The target is a helix-turn-helix domain-containing protein.

Target sequence: MDESKNCMPEMAFLTLHKAAVYLGISPNTLYVWRHRRQGPPSFQMGRRVMYRISALDEWVDRQEMADSRSNPALNPLNCKPLRRTS

Starting nanobody (VHH), numbered sequentially along the chain: QVQLVESGGGLVQTGDSLRLSCAASGRTGPIKVMGWFRQAPGKERELVAAILVFIDPPYYADFAKGRFTISRDNAKNMLYLRMSSLKPEDTAVYYCAAKEGFLNFKRDGMYDYWGQGTQVTVSS

Computed backbone of the complex, before any changes:
Amino acid sequence: MDESKNCMPEMAFLTLHKAAVYLGISPNTLYVWRHRRQGPPSFQMGRRVMYRISALDEWVDRQEMADSRSNPALNPLNCKPLRRTS
Amino acid sequence: QVQLVESGGGLVQTGDSLRLSCAASGRTGPIKVMGWFRQAPGKERELVAAILVFIDPPYYADFAKGRFTISRDNAKNMLYLRMSSLKPEDTAVYYCAAKEGFLNFKRDGMYDYWGQGTQVTVSS
């Protein structure tokens, strides 16, 4: 048996399209974020853009913490407006 | 609401195989993740395997890779866990669980629906 065909039995990485499904956004949105150097971290594996699942989860956590509606310290009435890319 | 009912647990010997079943009923359309957790006495509950809707392949914890297979029958609303090459350390209560979102699917606290659990005991 070729173990290389099964060396990724756990879902550690998702293609861009699957990462978009995971996040609940369009693939085009994620593609645009990547080109603008925004959104979750990614890397290329050959010609395919890949996302680590843990990085997607962590990125969403950071967006929630940075959102002024979720973090009073970032309230725009007390500081400059936040720039969000989601 | 979603109801989950596990079955198929029991006492088996080291090296045996066992298939757990989970019948899902109710409003299952919003469910994005279905999985199996286990909890041995005195230990934390841990994810065994999960199916993410529209995202292949299924997830498996390291201890499950090569020995366990998770599968789903959408027509019957059934989730299965086939366990082979069972070891005494696989002894635990196994729970079927389901959640409406994908994020943080490895964390048991993020699951919305749980079954009652089914005991699997593997004797040496």

Every structure and effect described here comes from computational prediction of the interface, not from measurement.

The first mutant carries R107V in CDR3, where the binder's Arg107 only grazes target Asp61. It ranks lower than the starting design, which remains the parent sequence. No reliable binding pose emerges, so the contacts of the valine are unknown. A positive charge near the aspartate may be useful even without close contact.

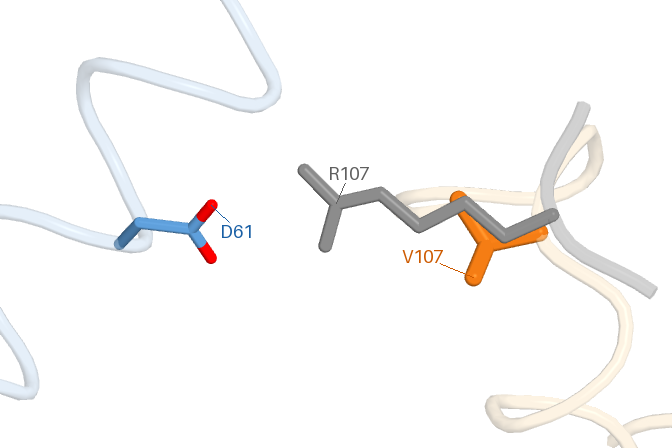
R107V beside target Asp61, with the old side chain in gray, the new one in orange and the target in blue. Throughout, dashed lines are the polar contacts of just the one model drawn; only those that persist from model to model count as bonds in the text.

The substitution P57D changes a CDR2 proline that lies just within reach of target Met11. Affinity is expected to fall sharply. The mutant cannot be placed on the target with confidence, and one possible cause is the arrival of a negative charge beside a nonpolar side chain.

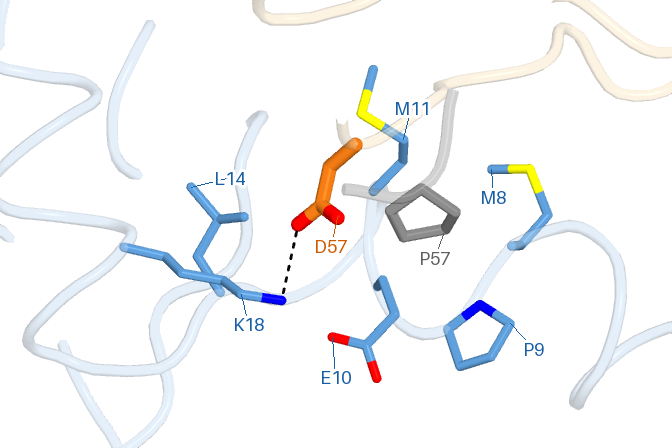
P57D with nearby target residues, including Glu10, Met11, Leu14 and Lys18.

L52M in CDR2 is combined with F102L and L103F in CDR3. All three original residues rest against target Tyr22. Phe102 also hydrogen-bonds to it through the backbone and touches target Val21, while Leu103 reaches target Val60. The mutant ranks lower than the parent sequence and has no dependable pose. Since all three replacements are hydrophobic, shape probably matters around Tyr22, although no single change can be blamed.

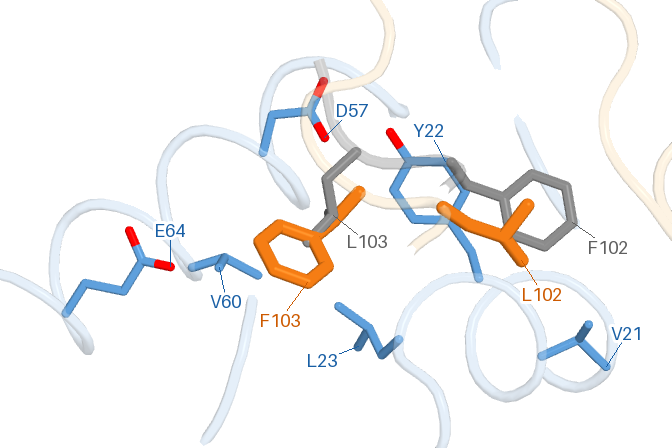
L103F and F102L among target Val21, Tyr22, Leu23 and Val60.

Another mutant joins I55M and D56E in CDR2 with F102V. Binder Ile55 lies against target Tyr22, Asp56 brushes target Lys18, and Phe102 covers target Val21 and Tyr22. A large reduction in affinity is predicted. The binding geometry is unresolved, but valine offers much less surface than a phenyl ring, which may account for part of the loss.

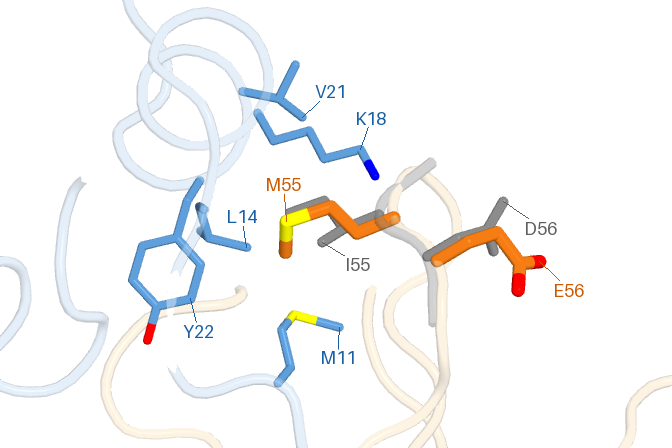
I55M and D56E, overlaid on the parent pose, near target Lys18, Val21 and Tyr22.

L103V shortens the CDR3 side chain that contacts target Tyr22 and Val60. This mutant ranks far higher and becomes the parent sequence. Val103 keeps both contacts and adds target Asp57, while the binder's neighboring Asn104 gains a hydrogen bond to target Asp61. The more compact side chain plausibly lets the loop settle closer to this acidic helix without giving up hydrophobic packing.

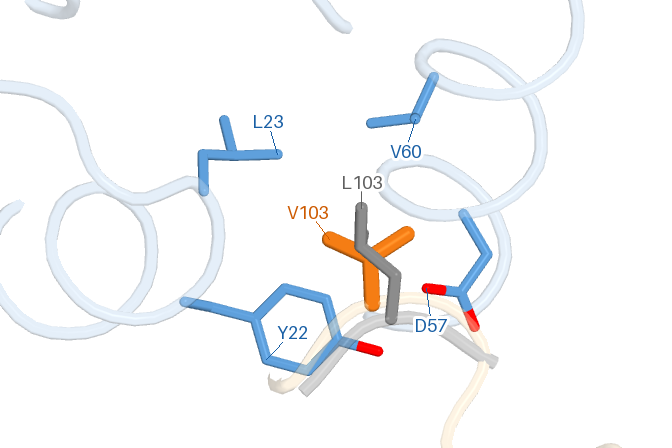
L103V with target Tyr22, Leu23, Asp57 and Val60.

I55V, F102N and N104Q are introduced together. In the parent sequence, Ile55 now contacts target Met11, Val21 and Tyr22, and Phe102 shares the latter two. Asn104 meets target Asp57 through packing and a backbone hydrogen bond, and also bonds to target Asp61. The combination is expected to reduce affinity greatly, and it yields no trustworthy pose. A small polar amide is probably a poor substitute for the ring at 102, though the other changes may contribute.

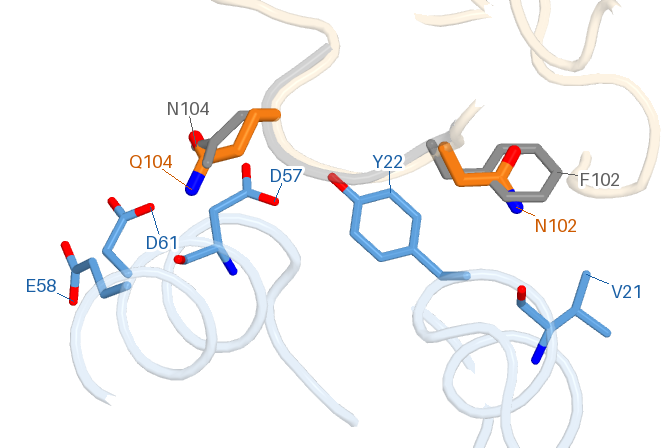
N104Q and F102N, overlaid on the parent pose, with target Val21, Tyr22, Asp57 and Asp61.

The pair I55M and F102V alters two binder residues that converge on target Val21 and Tyr22. It ranks far lower than the parent sequence, with no well-defined complex. A large loss thus occurs without D56E as well, suggesting that this shared hydrophobic contact is sensitive to one or both substitutions.

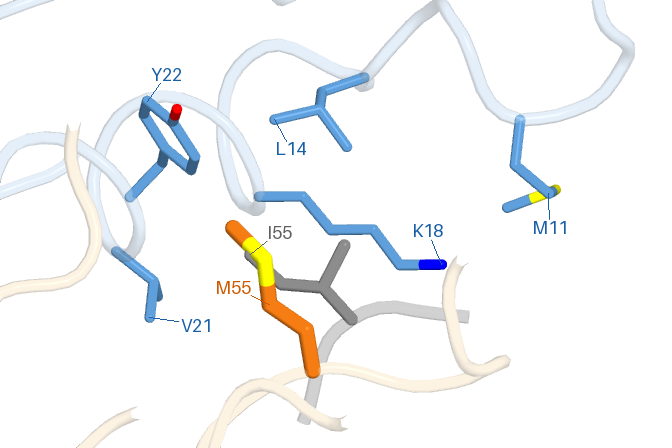
I55M with target Met11, Leu14, Lys18, Val21 and Tyr22.

The next mutant carries D56Y, V103T and K106R. Binder Asp56 skims target Met11 and Lys18, Val103 sits against target Tyr22, Asp57 and Val60, and Lys106 in CDR3 has no stable partner. Predicted affinity drops. Arg106 gains packing on target Ser54 and a salt bridge to Asp57, but Tyr56 hardly reaches Lys18, Thr103 retains only Tyr22, and binder Lys65 loses target Glu10. Threonine resembles valine in shape, so its hydroxyl may suit the nonpolar surroundings of Val60 poorly.

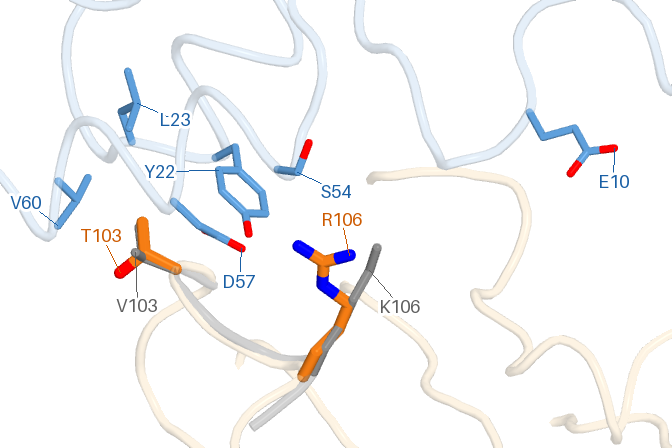
V103T and K106R with target Tyr22, Ser54, Asp57 and Val60.

I55V is paired with R107Y. Binder Ile55 packs against target Met11, Val21 and Tyr22, and Arg107 forms a salt bridge with target Asp61 in the current parent sequence. The mutant ranks much lower. Its placement is uncertain, but tyrosine cannot supply the charge for that bridge, and valine may also thin the CDR2 packing.

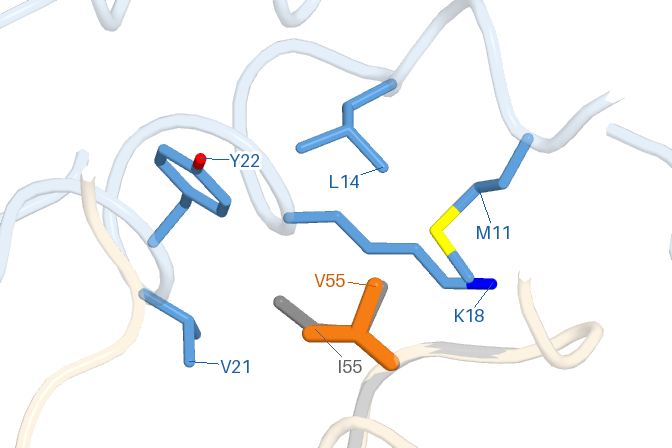
I55V, overlaid on the parent pose, near target Met11, Val21 and Tyr22.

Y59V, F105R and R107Y span both loops. Tyr59 in CDR2 lightly touches target Glu10 and Met11, Phe105 in CDR3 lies against target Tyr22 and Ile53, and Arg107 pairs with target Asp61. Together they are expected to reduce affinity severely. No credible pose is available to explain this, although putting a charge into a hydrophobic contact and removing one from a salt bridge are both likely costs.

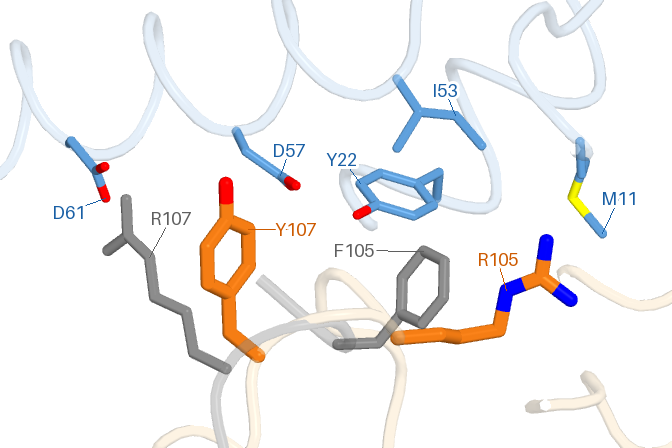
R107Y and F105R, overlaid on the parent pose, with target Tyr22, Ile53, Asp57 and Asp61.

P57M, F102Y and N104H change the binder residues that contact, respectively, target Met11, the Val21 and Tyr22 pair, and the Asp57 and Asp61 pair. The mutant ranks higher, and all three substitutions are carried forward. In a shifted pose, Met57 lies against target Leu14, Tyr102 preserves the packing and backbone bond of the phenylalanine, and His104 keeps the hydrogen bonds while adding packing on Asp61. Binder Ile55 gains target Leu14 and Lys18, whereas binder Lys65 leaves target Glu10. The benefit may come from extending the packing while conserving existing anchors, but it cannot be assigned to one substitution.

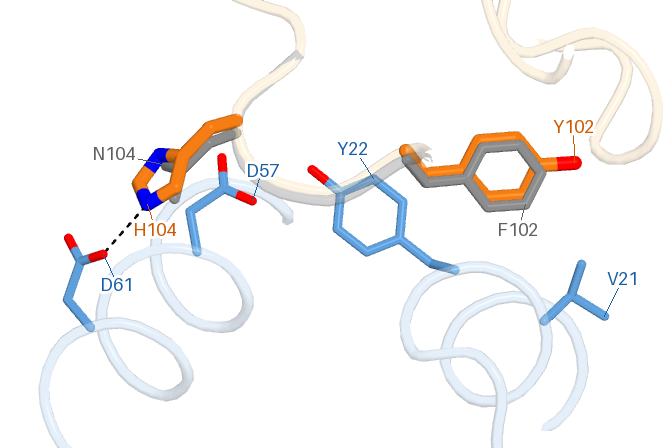
N104H and F102Y with target Val21, Tyr22, Asp57 and Asp61.

Y102P replaces the binder ring that covers target Val21 and Tyr22. A steep fall in affinity is predicted. Pro102 still touches Tyr22 and keeps the backbone hydrogen bond, but no longer reaches Val21. Binder Phe54 moves onto both residues, while Ile55 loses target Leu14 and Tyr22, and Lys106 loses a salt bridge it makes with target Glu10 in the parent sequence. This single change suggests that the backbone bond is not enough without the aromatic ring, though proline may also distort the loop.

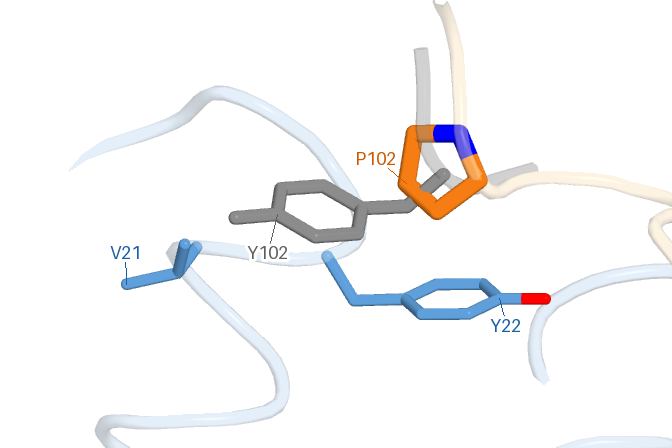
Y102P beside target Val21 and Tyr22.

I55L and K106L are tested together. Binder Ile55 contacts target Leu14, Lys18, Val21 and Tyr22, and Lys106 pairs with target Glu10. The mutant ranks below the parent sequence. Although the pose shifts, Leu55 keeps the same partners, whereas Leu106 makes no lasting contact. Loss of the salt bridge is therefore the more evident explanation, but it is not isolated.

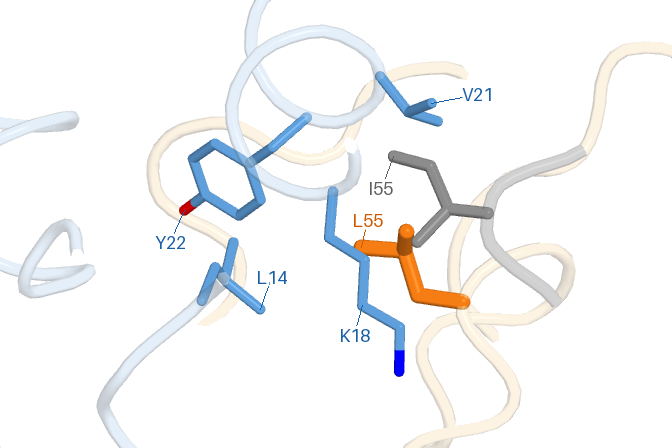
I55L with target Leu14, Lys18, Val21 and Tyr22.

I55V alone trims one carbon from the side chain spanning target Leu14, Lys18, Val21 and Tyr22. It is expected to reduce affinity. Val55 holds only Lys18, and the bridge from binder Lys106 to target Glu10 disappears. Valine seems too short to cover this patch, which may also have contributed to the earlier losses involving I55V.

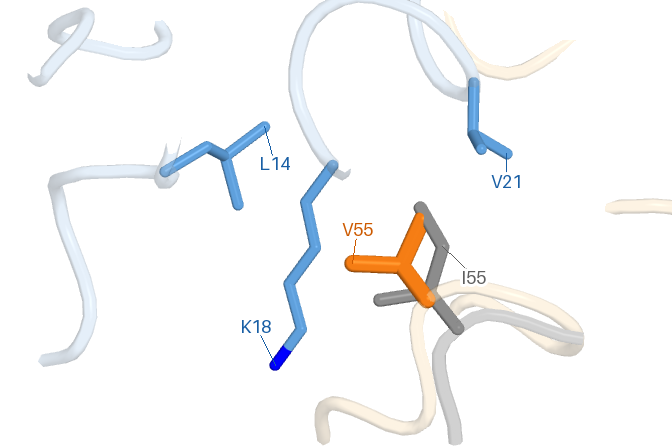
I55V with target Leu14, Lys18 and Val21, the parent binder overlaid on the mutant pose.

L52Y and F105Y place tyrosines at two binder positions that abut target Tyr22, with Phe105 also touching target Ile53. This mutant ranks far lower, and its orientation on the target is left in doubt. The site may lack room for a ring at 52, for an added hydroxyl at 105, or for both.

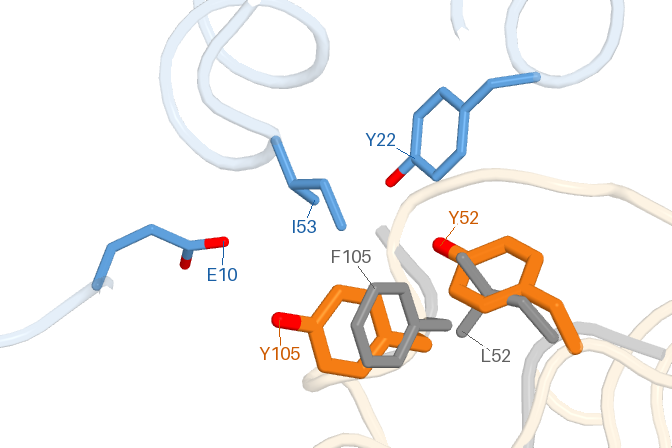
L52Y and F105Y, overlaid on the parent pose, with target Glu10, Tyr22 and Ile53.

V53T in CDR2 and M110R in CDR3 alter residues that have no persistent contact with the target. The pair is expected to enhance affinity and enters the parent sequence. Thr53 stays out of contact, but Arg110 forms a salt bridge with target Glu64. The pose shifts, bringing binder Phe54 onto target Lys18, Val21 and Tyr22 as Ile55 withdraws from target Leu14, Val21 and Tyr22. The added charge pair on the acidic helix is a likely contributor, although Thr53 could act indirectly by rearranging CDR2.

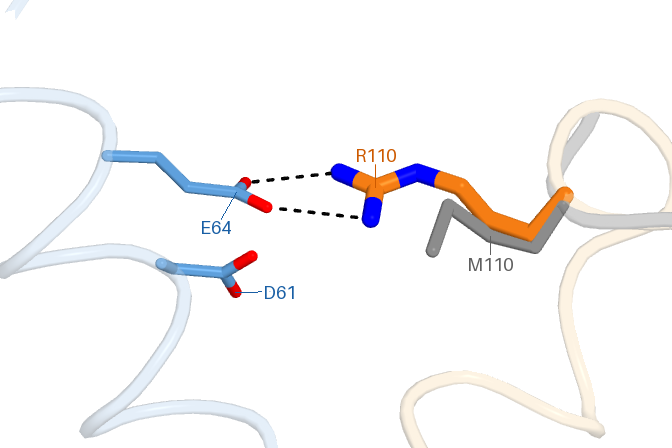
M110R with target Asp61 and Glu64, the earlier binder overlaid on the mutant pose.

R110Y exchanges the arginine paired with target Glu64 for a neutral aromatic residue. The mutant ranks lower. Tyr110 makes only glancing contact with target Asp61 and Glu64, and binder His104 loses its packing on target Val60. Binder Met57 gains target Glu10 and Met11, and Lys65 forms a salt bridge to Glu10, but these do not compensate. The result supports a contribution from the positive charge at 110.

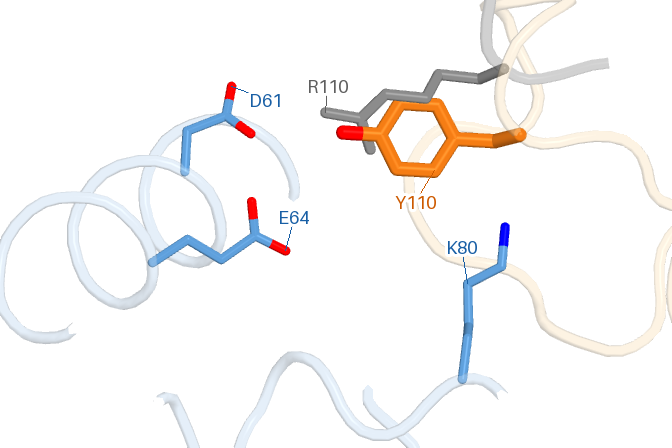
R110Y with target Asp61, Glu64 and Lys80.

Y102L is combined with H104K. Binder Tyr102 covers target Val21 and Tyr22, while His104 packs against target Asp57 and Val60 and hydrogen-bonds to target Tyr22, Asp57 and Asp61. Predicted affinity is greatly reduced. Lys104 forms salt bridges with target Asp61 and Glu64, and Leu102 still touches Val21 and Tyr22. However, the backbone bond from 102 to Tyr22 is gone, as is the packing of binder Phe54 on that ring. Extra charge pairs apparently cannot offset a poorer fit around Tyr22, though either substitution could be responsible.

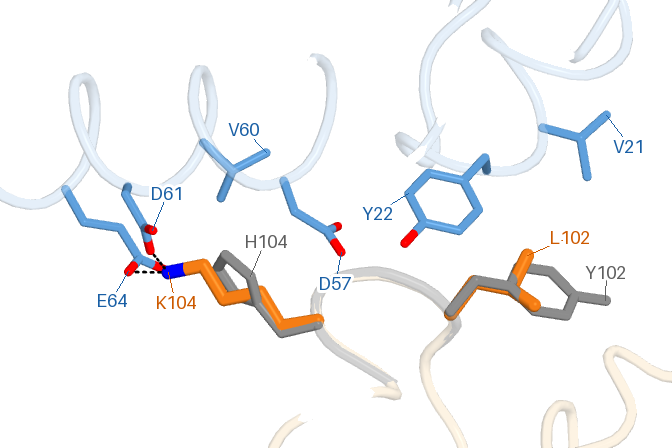
H104K and Y102L with target Val21, Tyr22, Asp57, Val60, Asp61 and Glu64.

The best design overall carries V53T, P57M, F102Y, L103V, N104H and M110R. It ranks far higher than the starting nanobody, and its interface is predicted with confidence.

Final sequence: QVQLVESGGGLVQTGDSLRLSCAASGRTGPIKVMGWFRQAPGKERELVAAILTFIDMPYYADFAKGRFTISRDNAKNMLYLRMSSLKPEDTAVYYCAAKEGYVHFKRDGRYDYWGQGTQVTVSS

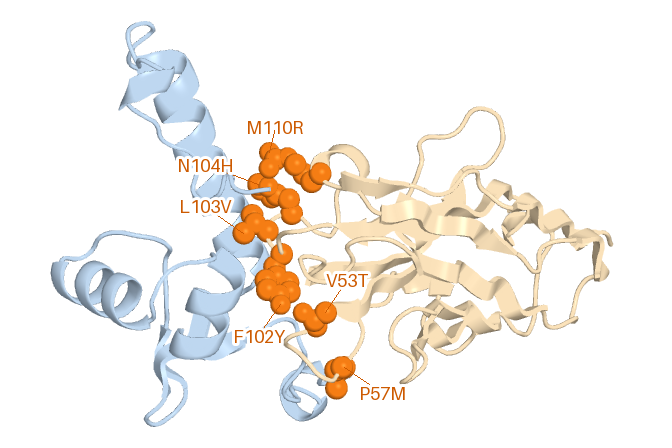
The whole final complex, with the target in pale blue, the binder in pale orange and the side chains that differ from the start as orange spheres.

The predictions favor a binder that surrounds target Tyr22 with closely fitting, largely hydrophobic side chains. In CDR3, this means an aromatic residue at 102 that covers target Val21 and keeps the backbone bond to Tyr22, a compact valine at 103 against target Tyr22, Leu23 and Val60, and phenylalanine at 105. CDR2 completes the patch, with Leu52 and Phe54 on Tyr22, and Leu52, Ile55 and Tyr59 on target Met11. Along the target's acidic helix, the favored residues are His104, which hydrogen-bonds to Asp57 and Asp61, and arginines at 107 and 110, which pair with Asp61 and Glu64, respectively.

Single substitutions in the binder argue against valine at 55, aspartate at 57, proline at 102 and removal of the charge at 107 or 110. Combined substitutions argue, less directly, against other nonaromatic residues at 102, polar or bulky residues at 103, and replacement of Leu52 or Phe105. New salt bridges appear to help predicted affinity only when the packing and hydrogen bonds around target Tyr22 and Val60 are maintained.